# A minibinder on the sheet face of ribosomal protein bS6

The binder covered the β-sheet face of small ribosomal subunit protein bS6 from Enterobacterales, along with an adjoining loop and a short helix near the target's C-terminus.

Target sequence: MNHYEIVLMIHPDRSDEVGRIISCLKRNVMNANGKVHRLEDWGRRQLAYPISKMHKAHYILMNLEVPKGSIQSIENDLRSDDNIFRKIILRTKRPFSERSPMIKFQDEASSKERT

Starting design: PSPLSKKYKKRFKKLKEENPKYKELIDYWEKKFFDEDGDISVYDLNGEPAEEYVKFIINILKNQ

The predicted pose of the binder on its target:
Amino acid sequence: MNHYEIVLMIHPDRSDEVGRIISCLKRNVMNANGKVHRLEDWGRRQLAYPISKMHKAHYILMNLEVPKGSIQSIENDLRSDDNIFRKIILRTKRPFSERSPMIKFQDEASSKERT
Amino acid sequence: PSPLSKKYKKRFKKLKEENPKYKELIDYWEKKFFDEDGDISVYDLNGEPAEEYVKFIINILKNQ
């Protein structure tokens, strides 16, 4: 079993697809006899510089545990989804299940940027 | 620590200096990306240090 972290960048106009993408990803992990240790919806956020000509994305964070060979199948399914314009998958040394601080600072940063 | 690891530790230090209100958030990601020896401890699927992920998070943190 290996631990992975996935960040998905979904087109900001396709936030309605987020629920389906999450459900498919969870199902793929379960079919591989794995576990989802953390899932966070970071919402839409601006980038300091564009990625794939996008200045915003809807971000999903997922931490999962699957057998070593199963991650390629999961990556392939994500690649086939046109609503995802970028994905980042990395192997981690341990599971991450604790809530990230990203959600907390999202609320504060959003409310303080306008005068 | 590797030259790559030193490069991104420096970027995190600069982020904290420029964004003191977000220090807790920046520290969270720095702890995640670097081991106790200061080397990048997250890897892509090819087994190489996950530079793309580090750059991605720095991009998000800069725009907070």

At the start, the binder's second helix lay against target Pro101, Met102 and Phe105. Its third helix crossed the sheet to reach the target loop at Leu47 to Tyr49, and the loop between these helices followed the target strand carrying Ile89 to Arg91. All structures and effects on binding described here were computed, not measured. Each candidate was built from the current lead and compared with it, and changes always refer to binder residues.

## Beside the target's short helix

The first candidate carried L25H, replacing a leucine that rested against target Pro101, Met102 and Phe105. As a variant of the starting design, it was predicted to be an equally effective binder. Histidine kept Pro101 and Phe105 but lost Met102, suggesting that this spot tolerated a more polar ring. The change was not kept.

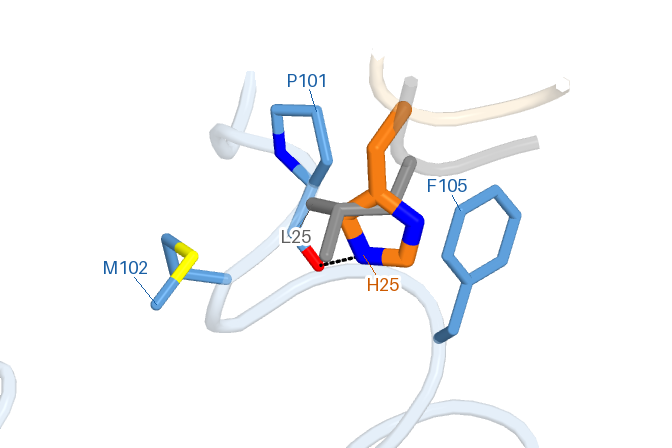
L25H is shown with target Pro101, Met102 and Phe105, the old side chain in gray, the new one in orange and target residues in blue. The close-ups each come from a single predicted structure, whose polar contacts are dashed; the description keeps to bonds found in a majority of the models.

K21R altered a loop lysine that only grazed target Phe105. Engineered into the current lead, it preserved predicted binding. Arginine found no steady partner, so the position probably lay too far out for this exchange of positive side chains to matter. Lys21 stayed.

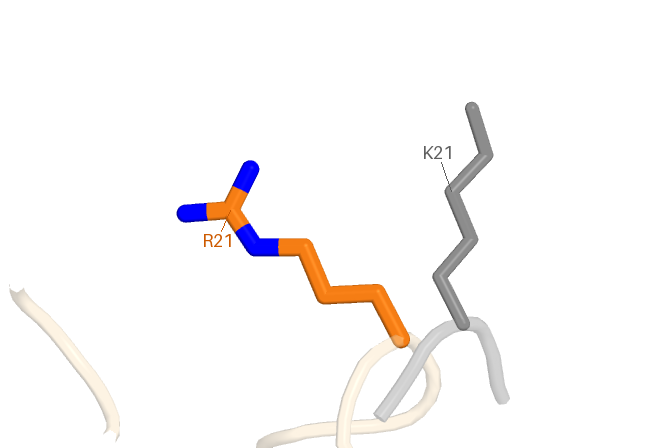
K21R is shown with the old binder laid onto the new pose and no target residue close enough to draw.

## The binder's C-terminus and nearby helices

Q64W replaced the terminal glutamine, which merely brushed target Arg45, Phe105 and Ala109. The computed verdict was a gain, and this candidate became the current lead. Tryptophan settled against target Trp42, Arg45, Met102 and Phe105, hydrogen-bonding to the Met102 backbone and, through its own backbone, to Arg45. The large indole probably helped by bridging the sheet and the short helix while also supplying a hydrogen-bond donor.

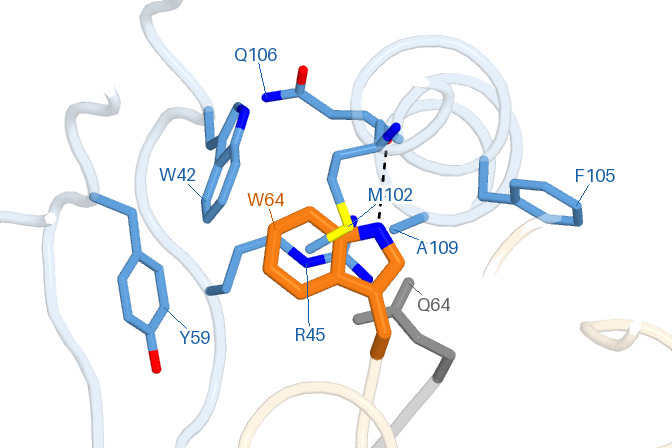
Q64W is shown with target residues including Trp42, Arg45, Met102 and Phe105.

I60L/W64Q changed that tryptophan together with Ile60, which touched target Tyr59. This variant was predicted to be a weaker binder and was dropped. Leu60 reached target Trp42, Arg45, Tyr59 and Met102, while Gln64 held only a hydrogen bond to Arg45. The leucine's wider reach apparently could not replace the indole, though the two effects were not separated.

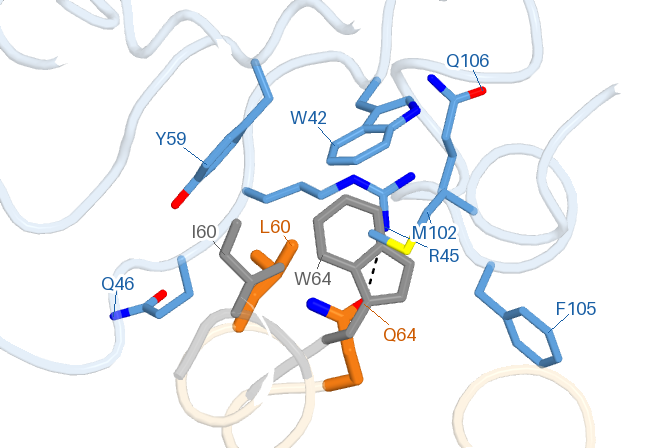
I60L/W64Q is shown with target residues including Trp42, Arg45, Tyr59 and Met102.

I60M/W64F altered the same pair, Ile60 beside target Tyr59 and Trp64 between sheet and helix. Introduced into the current lead, it loosened predicted binding and was set aside. Met60 traded Tyr59 for target Trp42 and Met102, and Phe64 touched only Met102 and Phe105. Phenylalanine is smaller than tryptophan and lacks its ring NH, which may explain part of the loss.

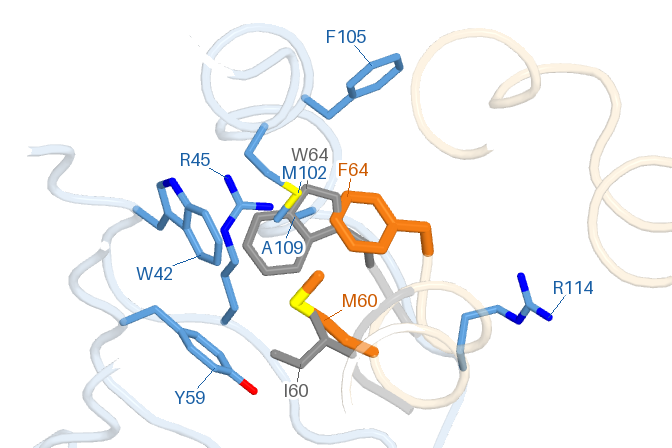
I60M/W64F is shown with target residues including Trp42, Arg45, Met102 and Phe105.

W29F/W64Q replaced the terminal tryptophan and Trp29, which lay against target Trp42 and Met102. The computed verdict was a loss, so the current lead stood. Phe29 had no steady contact, Gln64 only skimmed target Phe105, and binder Tyr53 lost its hydrogen bond to target Glu5. Both substitutions removed cover from Met102, so either could have contributed.

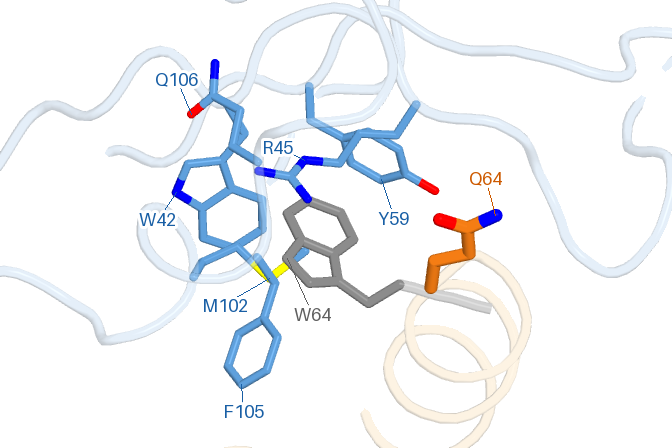
The W64Q change of this pair is shown with target residues including Trp42, Arg45, Met102 and Phe105.

Y22S/N63A removed a tyrosine resting on target Phe105 and an asparagine that touched target Leu47 and Ala48, with a hydrogen bond to the Leu47 backbone. The variant was predicted to bind more strongly and became the current lead. Ser22 hardly reached Phe105, while Ala63 kept both loop contacts without the hydrogen bond. The contacts did not explain the gain. Alanine's preference for helices may have helped, but neither change was tested alone.

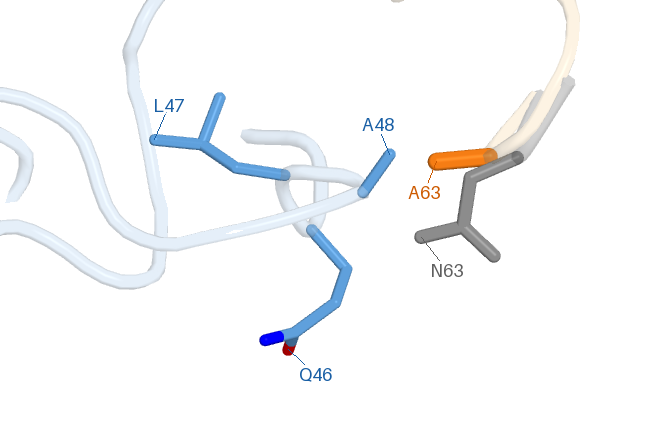
N63A is shown with target Gln46, Leu47 and Ala48.

## Across the sheet and its margins

D44G changed a loop aspartate in only glancing contact with target Arg91. Built into the current lead, it loosened predicted binding and was discarded. Glycine just brushed target Ile89, and binder Asn59 shifted its hydrogen bonding from the side chain of target Tyr49 to the nearby backbone. Aspartate may have supported the shape of the binder's loop, since it did little directly at the interface.

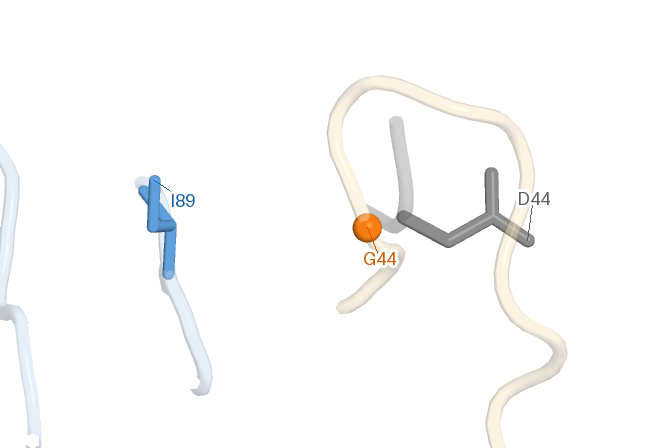
D44G is shown with target Ile89, the old binder laid onto the new pose.

W64Q was then made alone. In the current lead, Trp64 touched target Trp42, Arg45, Tyr59, Met102, Phe105 and Gln106, and hydrogen-bonded to Arg45 and the Met102 backbone. The computed verdict was a large loss, and tryptophan stayed. Glutamine kept only a hydrogen bond to Arg45. This isolated the position and suggested that a polar link could not substitute for the broad aromatic surface.

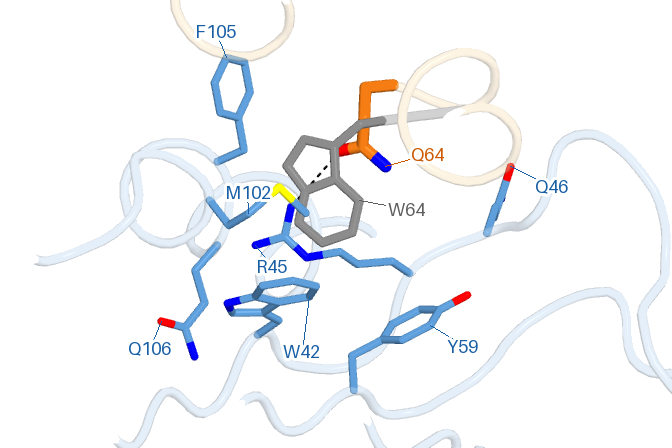
W64Q is shown with target residues including Trp42, Arg45, Tyr59, Met102 and Phe105.

Y53A trimmed a tyrosine that hydrogen-bonded to target Glu5 and lay over Ile88, Ile89 and Leu90. This variant was predicted to be a stronger binder and took over as the current lead. Alanine still touched Ile88 and Leu90, while binder Trp29 and Lys32 moved against target Glu5 and binder Leu45 reached target Glu75. Removing the bulky ring may have let the surrounding residues sit closer to the target.

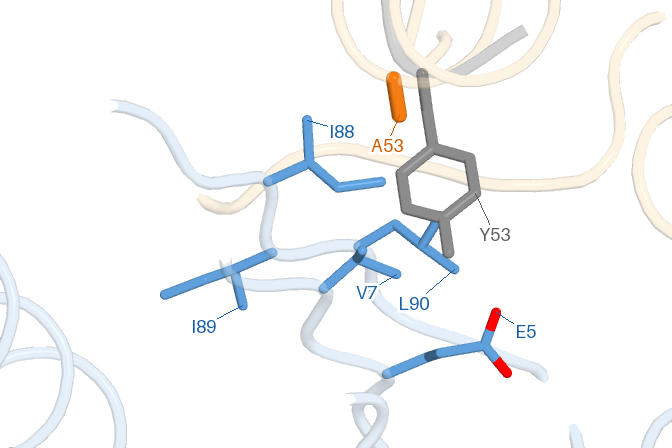
Y53A is shown with target Glu5, Val7, Ile88, Ile89 and Leu90.

W29F, now alone, replaced a tryptophan spanning target Glu5 and Met102. Engineered into the current lead, it sharply loosened predicted binding and was rejected. Phenylalanine touched only Met102, and contacts faded between binder Ala53 and target Ile88 and between binder Leu61 and target Met102. The smaller ring seemed unable to span the gap, with effects that spread to the third helix.

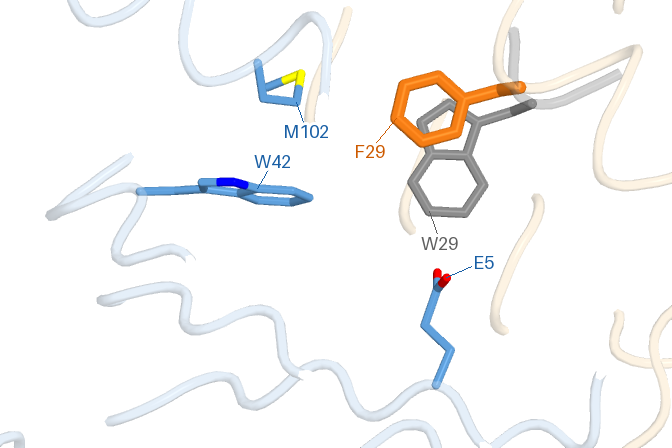
W29F is shown with target Glu5, Trp42 and Met102.

Y43V/W64Y changed Tyr43, which paired backbone to backbone with target Arg91, and Trp64, still bridging sheet and helix. The computed verdict was a large loss, and neither change was kept. The binder shifted on the target, with Val43 pairing with Ile89 instead and Tyr64 touching only Met102 and Phe105. Either the altered strand pairing or the smaller terminal ring could have been responsible.

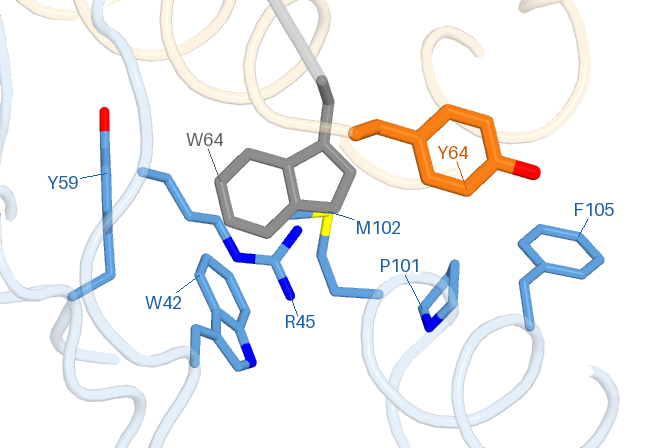
W64Y is shown with target residues including Trp42, Arg45, Met102 and Phe105.

## The target's loop and strand edge

F33M/N59M replaced a phenylalanine that scarcely met target Leu90 and an asparagine that touched and hydrogen-bonded to target Tyr49. The variant was predicted to bind more strongly and became the current lead. Met33 remained marginal, whereas Met59 lay along target Leu47, Ala48 and Tyr49. A flexible, nonpolar side chain plausibly suited this largely hydrophobic loop, although the pairing left the credit unassigned.

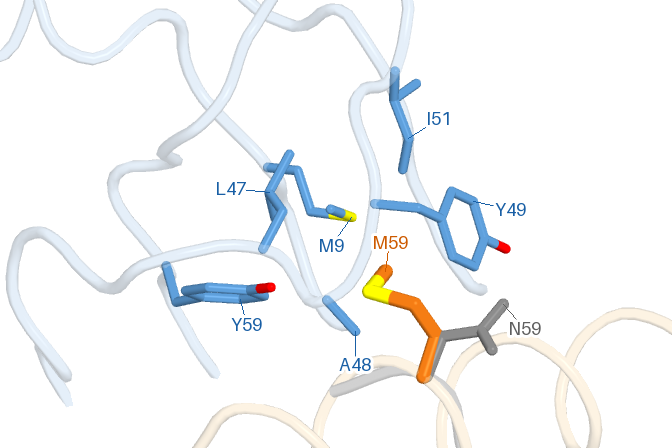
N59M is shown with target residues including Leu47, Ala48, Tyr49 and Ile51.

Y43L exchanged the tyrosine that leaned on target Arg91 and shared a backbone hydrogen bond with it. Placed in the current lead, it preserved predicted binding and was not adopted. Leucine kept both interactions, suggesting that an aromatic ring was unnecessary while the backbone pairing held.

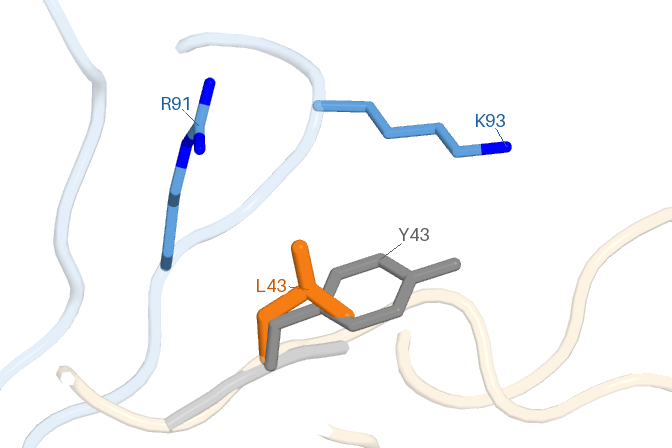
Y43L is shown with target Arg91 and Lys93.

D44T replaced the loop aspartate, which now lightly brushed target Ile89. The computed verdict was a loss, so Asp44 remained. Threonine made no steady contact, and nothing else at the interface accounted for the result. With glycine also disfavored, aspartate's charge or its influence on the loop may have mattered.

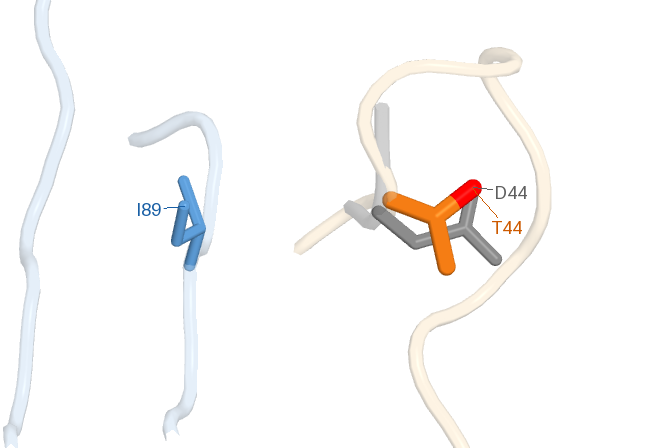
D44T is shown with target Ile89.

L45V/I60A shortened Leu45, which nestled among target Tyr4, Ile71, Glu75 and Ile89, and Ile60, which touched target Tyr59. This variant was predicted to be a much weaker binder and was dropped. Val45 kept only Glu75 and Ile89. Ala60 left Tyr59 and formed a backbone hydrogen bond with target Ala48, while binder Met59 lost Leu47 and Ala48. Thinner packing at both sites was the likely cause, in unknown proportions.

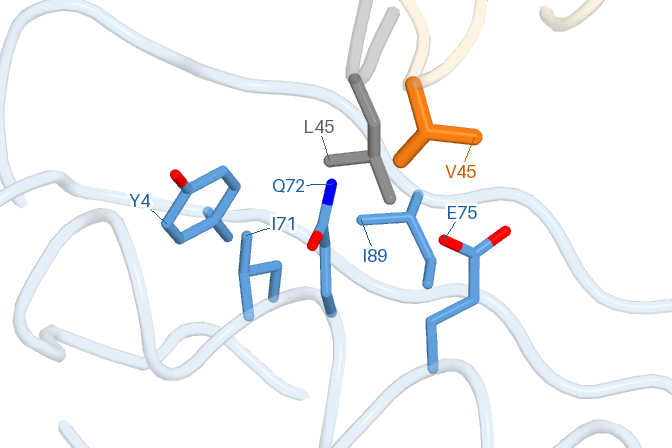
L45V is shown with target Tyr4, Ile71, Gln72, Glu75 and Ile89.

## What bS6 wants from a binder

The best design overall carried Y22S/F33M/Y53A/N59M/N63A/Q64W. It was predicted to bind far better than the starting design, with a confidently modelled interface.

Final design: PSPLSKKYKKRFKKLKEENPKSKELIDYWEKKMFDEDGDISVYDLNGEPAEEAVKFIIMILKAW

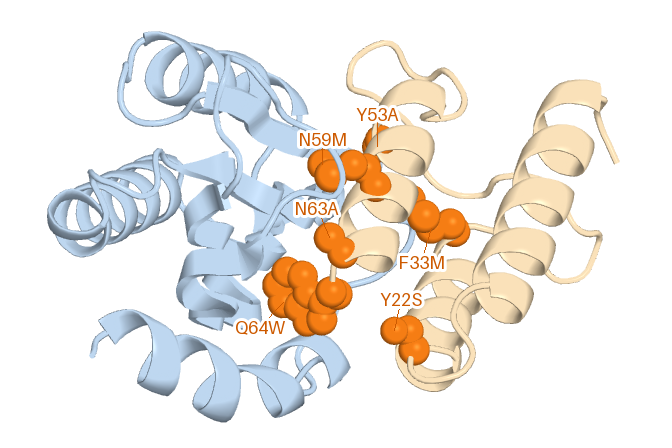
The whole final complex is shown with the target in pale blue, the binder in pale orange and side chains that differ from the start as orange spheres.

The predictions most clearly favored tryptophan at two binder positions: 64, against target Trp42, Arg45, Tyr59, Met102 and Phe105, and 29, between target Glu5 and Met102. At position 53, over target Leu90, they preferred alanine to tyrosine despite the lost hydrogen bond.

Evidence from paired changes was less direct. It favored nonpolar Met59 and Ala63 along target Leu47 to Tyr49, and retaining Leu45 beside target Tyr4 and Ile71 and Ile60 beside target Tyr59. Binder position 43 accepted tyrosine or leucine, both of which kept the backbone pairing with target Arg91, and positions 21 and 25 tolerated the substitutions tried.

The predictions argued against smaller side chains in place of either tryptophan, against shortening Leu45 and Ile60 together, and against glycine or threonine in place of Asp44, even though that aspartate made little contact with the target.